Designing a minibinder against a spore coat protein U domain

An exposed stretch of beta structure is an awkward thing to bind. Its backbone groups need hydrogen-bond partners in precise geometry, and its polar side chains must be compensated for any water they lose. That was the problem here, on the strands and adjoining loops of a spore coat protein U domain-containing protein from Rhodomicrobium. All structures and outcomes below are model predictions, not experimental results.

Target: MFVLSRHVCVQLAFFLAGARSAYAEEGARQAIVLQGRAQPVCHFEAARAVRSTNMAVGGGSASQNILSVTQLIDSNARAVATSIAVTLKGMCNHPHVMTVSSGNGGLDPQTRTEAGSGFVQRFNYGASVAWGPSVVTLQTGGIQGQSTPEAVAPGAVSGDLRIDIEVDDPGDSPVVAGTYTDNLVITFRPLL

Starting binder: MRRYSGVPRKQRKLAERVVAEVEKDLPEEVRGKDLPWAMSKQGDDTVFRFYYPDGSVFARVTVP

A model of the two together, with the target as the first chain:
Amino acid sequence: MFVLSRHVCVQLAFFLAGARSAYAEEGARQAIVLQGRAQPVCHFEAARAVRSTNMAVGGGSASQNILSVTQLIDSNARAVATSIAVTLKGMCNHPHVMTVSSGNGGLDPQTRTEAGSGFVQRFNYGASVAWGPSVVTLQTGGIQGQSTPEAVAPGAVSGDLRIDIEVDDPGDSPVVAGTYTDNLVITFRPLL
Amino acid sequence: MRRYSGVPRKQRKLAERVVAEVEKDLPEEVRGKDLPWAMSKQGDDTVFRFYYPDGSVFARVTVP
């Protein structure tokens, strides 16, 4: 029984890849492997206003938040200064890419009304989104589906998603009456 | 008249410089019109896109 017990003595010289099992190790041994997978998740709470002028958070959920303008125009049909900053607490437990897109390319009327050349029927706005190491900004100008370049988060991020929106002043032109909307979509895509 | 709304202070100053440079030599198609643009901070780089009215990009600027 001349095991490689000690260099002193055993010299299994290991002779072979399988030599480890030359003879029994003392006693029996059983290994039980425990395995599990953490799935990739991004989750956000509803938006909370941090600062606002002429805007409010009207309602919200984990996936949709409504930001309402209190008074879009004054008694002379001129645009009123309008801005908001909101935060959403959130977490992504994996590397991801963030993009921001505008559906209408600005606040667009739900119903188009024929108007003289002196009237405005769109409000442009700037939106800035800050998330972990990333900042994206989008300035509208009438392009449907306008999207930011991708912002890469190379790891997990937890904290506040901050969104700052400022509606542009269209100047001295009067605004056509109507309901003006846009859909600002923030997309988080896994990096795999 | 357009502003760089929603941009953090440091990013706002950068955007002002980049937009001003692009505005010095605008394509004919965009002069006197709304100027849609976007930017993203990509690590240490900041990437800008500027658009024609049809949505195609006429300028891309990367600032290290």
């Amino acid at each position: 029984m001349f095991v490689l017990s000690r260099h002193v003595c055993v010299q299994l010289a290991f002779f072979l890849a399988g030599a480890r099992s030359a003879y029994a190790e003392e006693g029996a041994r059983q290994a039980i492997v425990l395995q599990g997978r953490a799935q990739p998740v991004c989750h956000f709470e509803a938006a909370r206003a941090v600062r606002s002028t002429n805007m409010a958070v009207g309602g919200g959920s984990a996936s949709q938040n409504i930001l309402s303008v209190t008074q879009l125009i004054d008694s002379n049909a001129r645009a009123v200064a309008t801005s908001i900053a909101v935060t959403l607490k959130g977490m992504c437990n994996h590397p991801h890419v963030m993009t921001v897109s505008s559906g209408n390319g600005g606040l667009d009327p739900q119903t188009r009304t024929e108007a003289g050349s002196g009237f405005v029927q769109r409000f442009n706005y700037g939106a800035s989104v800050a998330w972990g190491p990333s900042v994206v900004t989008l300035q509208t100008g009438g392009i449907q589906g306008q999207s930011t370049p991708e912002a890469v988060a190379p790891g997990a991020v937890s904290g506040d998603l901050r969104i700052d929106i400022e509606v542009d002043d269209p100047g001295d032109s009067p605004v056509v009456a109507g309901t003006y909307t846009d859909n600002l979509v923030i997309t988080f895509r896994p990096l795999l | 008249m357009r502003r760089y709304s929603g941009v953090p202070r440091k990013q706002r100053k950068l955007a002002e410089r980049v937009v001003a440079e692009v505005e010095k030599d605008l394509p004919e198609e965009v002069r006197g019109k709304d100027l849609p643009w976007a930017m993203s901070k990509q690590g240490d780089d900041t990437v800008f896109r500027f658009y024609y009215p049809d949505g195609s990009v006429f300028a891309r600027v990367t600032v290290p």

The binder had 64 residues, so every residue numbered above 100 below is the target's. Its first strand paired backbone to backbone with the target: Trp37 with Gln139, Met39 with Thr137, and Lys41 with Val135. Each variant was made from the best design so far, the incumbent, and compared with it. Replacements were kept only where stated.

1. P36Y replaced a loop proline resting against the target's Gly141 and Ile143. Predicted binding was far lower, and no reliable complex emerged. Tyrosine was probably too bulky so close to the target's loop.

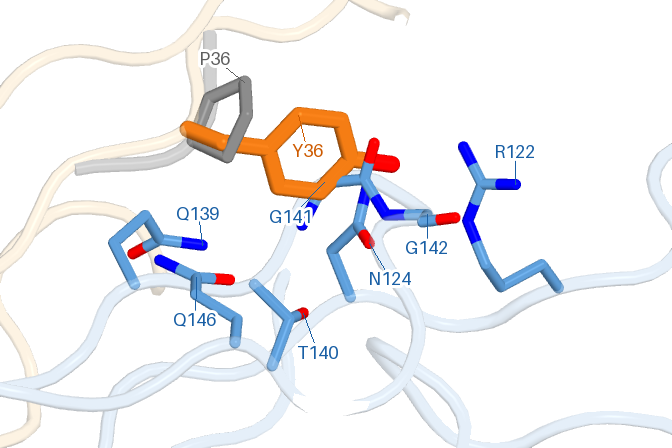
P36Y laid onto the incumbent's pose near Gln139, Thr140 and Gly141, with the old side chain gray, the new one orange and target residues blue. Throughout, dashed lines are the polar contacts of just the one model drawn; some don't hold up in repeat predictions, and the text doesn't count them.

2. P8Y and R49M changed a loop proline touching Val135 and a second-strand arginine lying on Pro149. Computed affinity held about steady, and the incumbent stayed. Both new side chains kept the same partners, suggesting that nonpolar contact mattered more here than the proline ring or the arginine's charge.

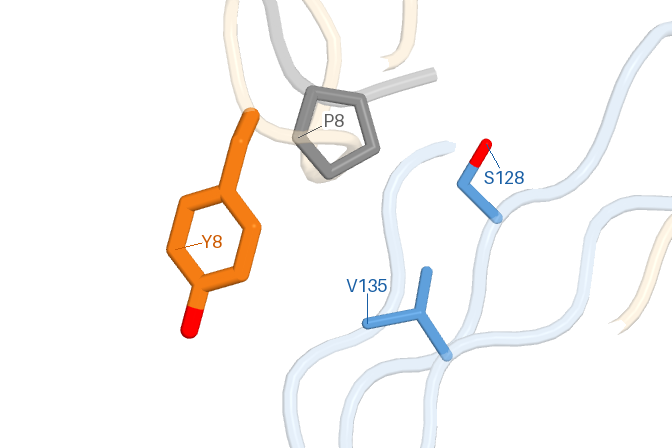
P8Y beside the target's Ser128 and Val135.

3. G6A changed a loop glycine whose backbone hydrogen-bonded to Ser128, and T62E a third-strand threonine with no lasting target contact. The variant was predicted to gain affinity and became the incumbent. Ala6 kept the hydrogen bond and added contact with Gly126 and Glu166, while Glu62 stayed out of the interface. The new methyl group is the likelier cause, though neither replacement was tested alone.

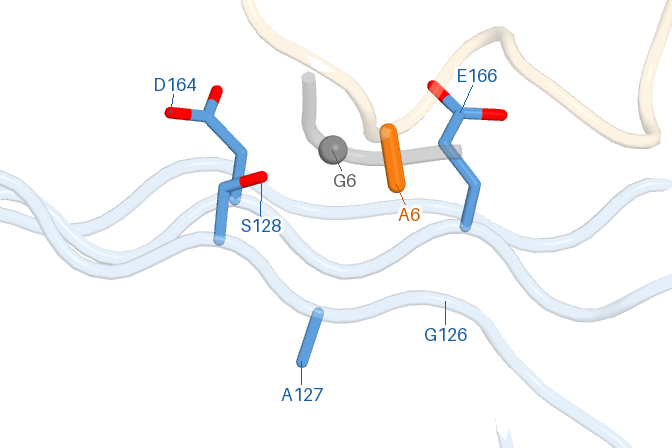
G6A with the target's Gly126, Ser128 and Glu166.

4. A38L and Y51F altered a first-strand alanine touching Thr148 and a second-strand tyrosine that met Ile143 and Gln146 and hydrogen-bonded to the Ser147 backbone. The modelled binder held on far more loosely than the incumbent. It also sat differently, with Leu38 against Gly126, Thr137, Leu138, Gln139 and Gln144, and Phe51 against Ser128 and Thr137. Crowding at 38, loss of the tyrosine hydroxyl, or both may have displaced it.

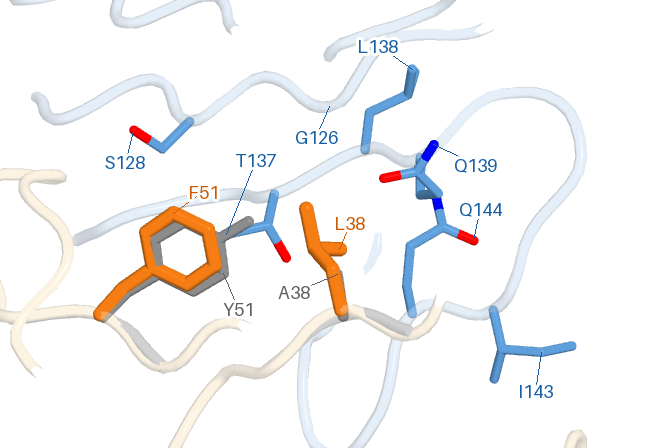
A38L and Y51F near the target's Ser128, Thr137 and Gln139, with the old binder laid onto the new pose.

5. W37Q replaced the tryptophan that lay across Thr137 and Gln139 and made backbone hydrogen bonds to Gln139 and Gln146. Relative to the incumbent, it was predicted to bind far worse, and it could not be placed with confidence. Glutamine offers the same backbone groups, so the missing indole surface was probably what had supported the pairing.

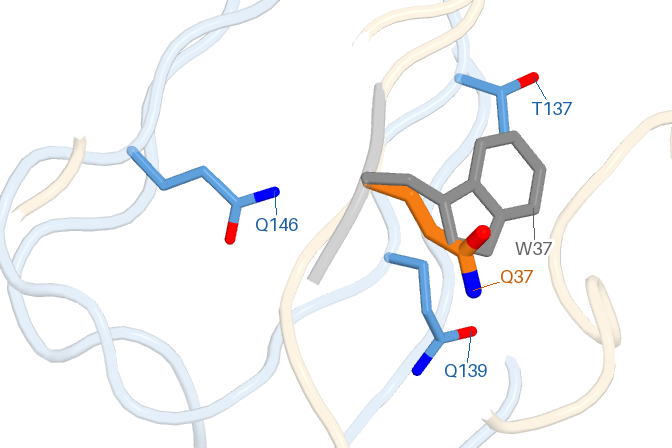
W37Q laid onto the incumbent's pose beside the target's Thr137, Gln139 and Gln146.

6. L35M and Q42M changed a loop leucine grazing Gln139 and a first-strand glutamine then in light contact with Glu150, Ala151 and Val152. This form gripped far less tightly in the model, with no dependable binding orientation. Such faint contacts do not explain the loss.

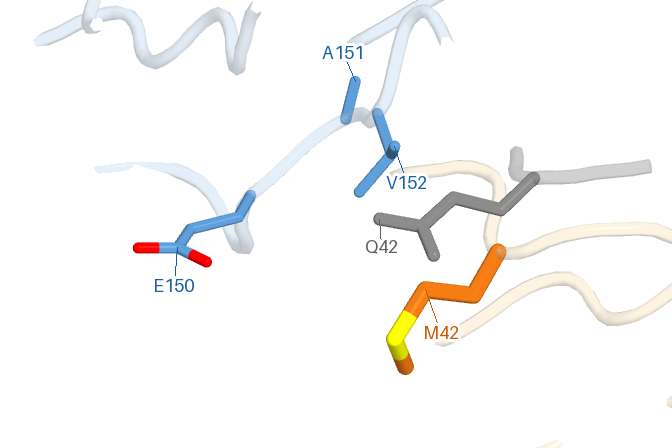
Q42M laid onto the incumbent's pose beside the target's Glu150, Ala151 and Val152.

7. M39I replaced the methionine that paired with and leaned on Thr137, and P53A a loop proline brushing Ile143. Computed binding was much lower, and the complex was poorly defined. Isoleucine's branch next to the backbone may have fitted badly, or losing proline may have loosened the binder's loop.

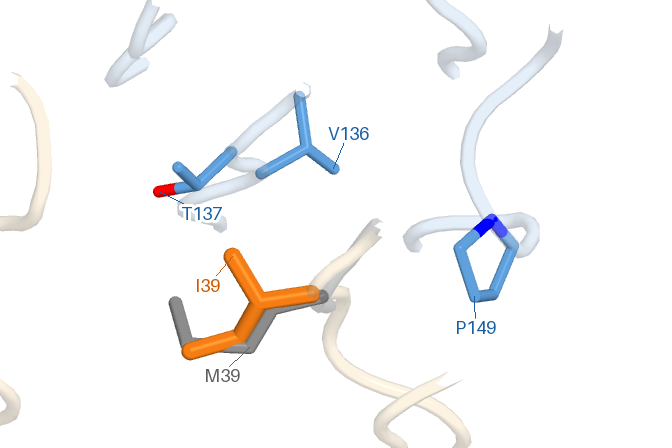
M39I laid onto the incumbent's pose near the target's Val136, Thr137 and Pro149.

8. P36A and R49Y changed the proline against Gly141 and Ile143 and the arginine on Pro149. Predicted affinity improved, and both were carried forward. Ala36 and Tyr49 touched the same target residues as their predecessors. Aromatic rings often stack well on proline, and alanine may have eased the fit against the loop, but the credit cannot be divided.

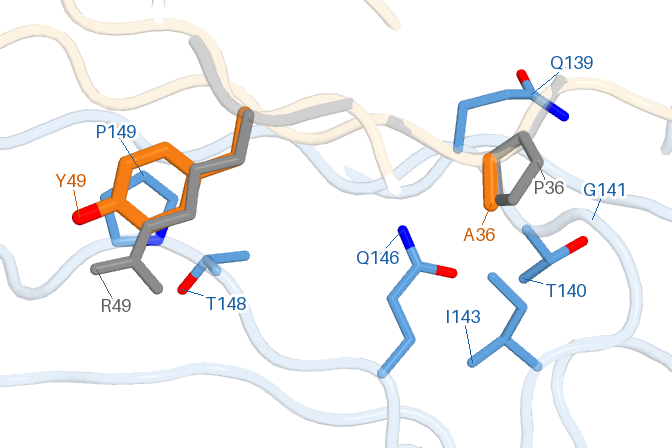
P36A and R49Y with the target's Gly141, Ile143 and Pro149.

9. A36Y replaced the new alanine, which touched Gly141 and Ile143. The variant was predicted to lose a great deal of affinity. Tyr36 reached Leu138, Gln139, Thr140, Gly141 and Gly145, and Ala6 picked up Ala127. However, Ala38 traded Thr148 for Leu138 and Pro149, Ser40 left Pro149, and Trp37 lost its hydrogen bond to Gln146. Making room for the ring apparently disturbed the neighbouring strand at a cost the added contacts did not repay.

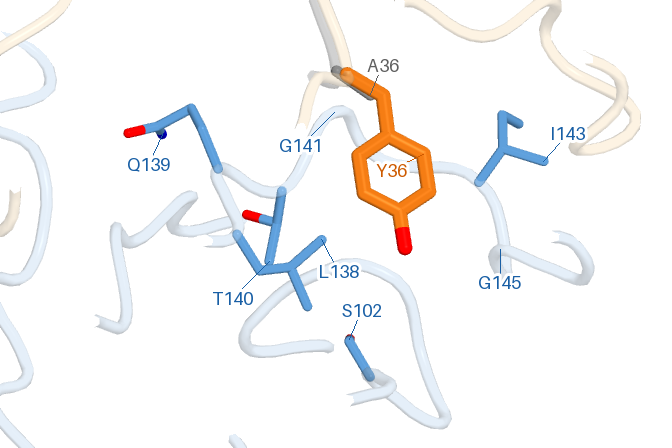
A36Y among the target's Leu138, Gln139, Thr140, Gly141 and Gly145.

10. R3E and G55Q altered two loop residues that only skimmed Gln139 and Ile143, respectively. The binder's computed hold was far looser than the incumbent's, with no convincing placement. The contacts offer little explanation, although the charge reversal or the loss of glycine's backbone freedom could have mattered.

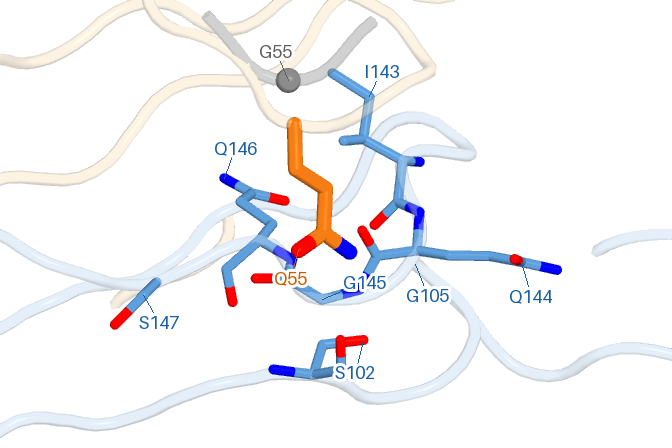
G55Q laid onto the incumbent's pose near the target's Ile143, Gln144 and Gly145.

11. Q42A removed a glutamine that by now touched Val152 and hydrogen-bonded to its backbone, while Y49F changed the tyrosine on Pro149. The variant was predicted to bind about the same and was not kept. Ala42 met Ala151 and Val152, and Phe49 met Thr148 and Pro149. The glutamine's hydrogen bond and the tyrosine's hydroxyl both seemed dispensable, unless opposing effects cancelled.

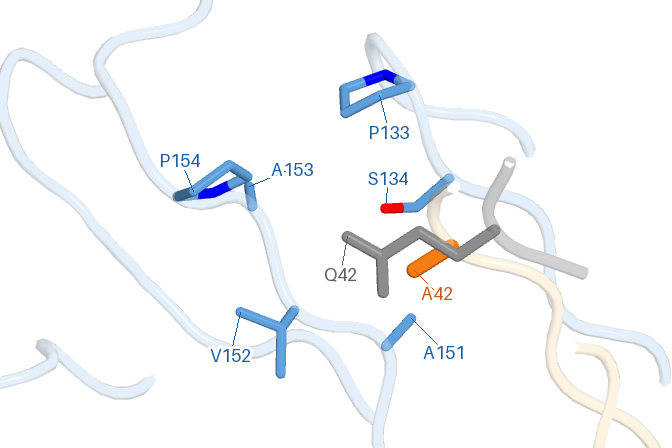
Q42A beside the target's Ala151 and Val152.

12. R3A and K41Q replaced the arginine grazing Gln139 and the lysine whose backbone paired with Val135. This form had a far weaker predicted grip and no trustworthy bound structure. Neither old side chain made a salt bridge to the target, so the contacts leave the cost of removing these positive charges unexplained.

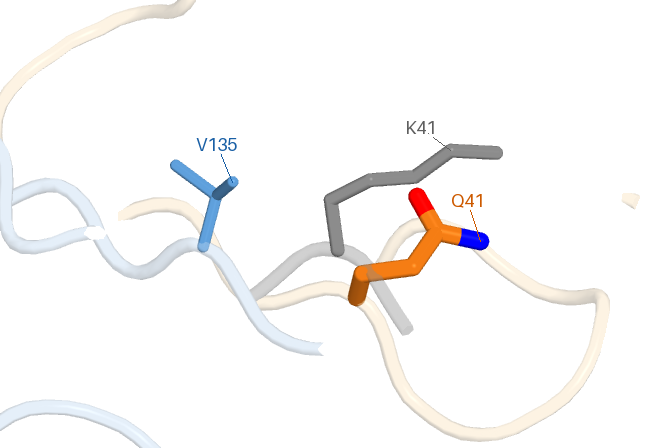
K41Q laid onto the incumbent's pose beside the target's Val135.

13. A6V and A38L enlarged two alanines, the first touching Gly126 and Glu166 and bonded through its backbone to Ser128, the second touching Thr148. Modelled binding was far lower, and the binder's position became uncertain. Crowding is plausible at either site. A38L also appeared in variant 4, making it a suspect, but it was never isolated.

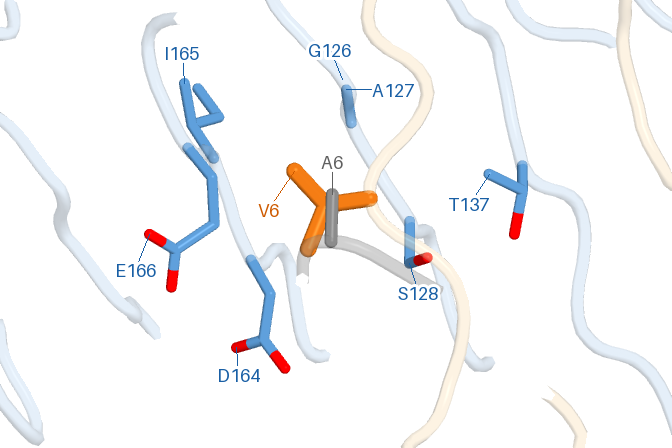
A6V laid onto the incumbent's pose near the target's Gly126, Ser128 and Glu166.

14. S40V replaced a first-strand serine resting on Pro149. Computed affinity improved, making this the incumbent. Val40 contacted Val136 and Ala151 as well as Pro149, although Tyr51 lost touch with Ile143. Valine favors strands, and its methyl groups probably suited this nonpolar patch better than a hydroxyl did.

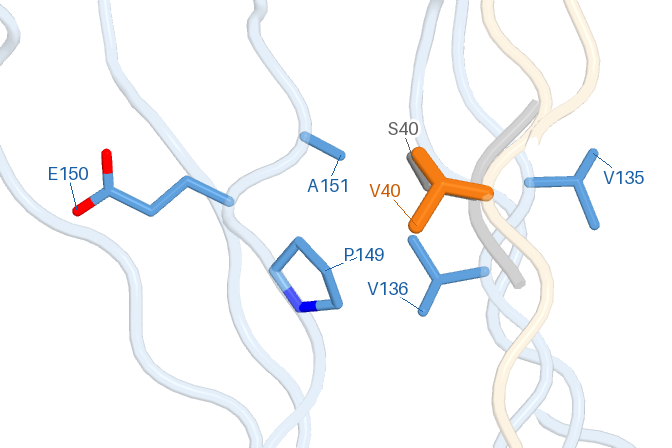
S40V with the target's Val136, Pro149 and Ala151.

15. M39Y and G55R changed the methionine paired against Thr137 and the loop glycine skimming Ile143. The prediction was a large loss of affinity, without a credible complex. Both positions had featured in earlier steep losses, in variants 7 and 10, so a poorly fitting ring at 39 and a strained loop at 55 both remain possible.

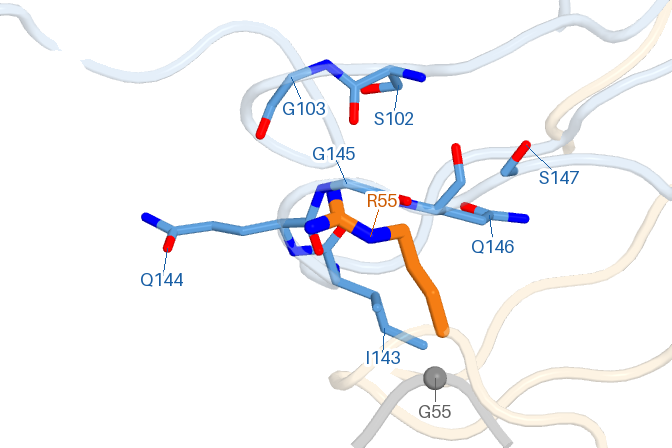
G55R laid onto the incumbent's pose near the target's Ile143, Gln144 and Gln146.

16. L35A shortened a loop leucine in marginal contact with Gln139, Thr140 and Gly141. The binder was expected to hold on far more loosely than the incumbent and could not be reliably positioned. Direct contacts hardly account for that. Leucine may instead have supported the binder's own structure just ahead of the pairing strand, which would also fit variant 6.

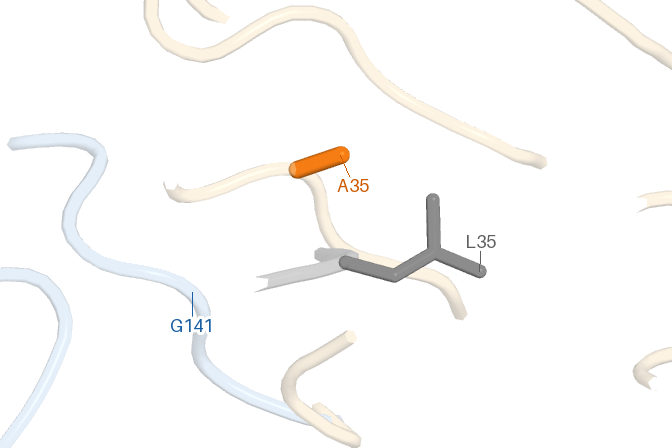
L35A laid onto the incumbent's pose beside the target's Gly141.

The best design was variant 14, carrying G6A, P36A, S40V, R49Y and T62E. It was predicted to bind far better than the starting binder, with a confidently modelled interface.

Final binder: MRRYSAVPRKQRKLAERVVAEVEKDLPEEVRGKDLAWAMVKQGDDTVFYFYYPDGSVFARVEVP

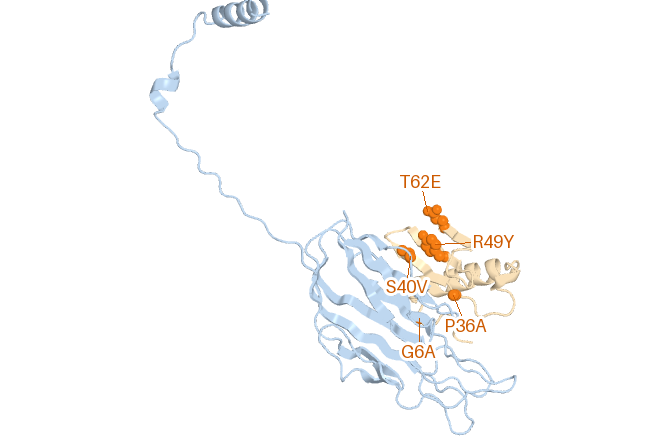
The whole final complex, with the target pale blue, the binder pale orange and side chains that differ from the start as orange spheres.

For this target, the predictions favor a binder strand that pairs through positions 37, 39 and 41 with the target's Gln139, Thr137 and Val135. The clearest side-chain preferences are tryptophan at 37, a small residue at 36, leucine at 35, and a compact hydrophobe such as valine at 40, facing Val136, Pro149 and Ala151. Paired replacements gave more tentative support to alanine at 6 and an aromatic ring at 49, while positions 8 and 42 tolerated some change. The best design also retained Tyr51's hydrogen bond to the Ser147 backbone and the untested Asp34, which formed a salt bridge with Arg122 and a hydrogen bond with Asn124.

The predictions argue against tyrosine at 36 and against trimming Leu35 or Trp37. Enlarging Ala6 or Ala38, or replacing Arg3, Met39, Lys41, Tyr51, Pro53 or Gly55, also deserves caution, although each of those losses involved two replacements at once.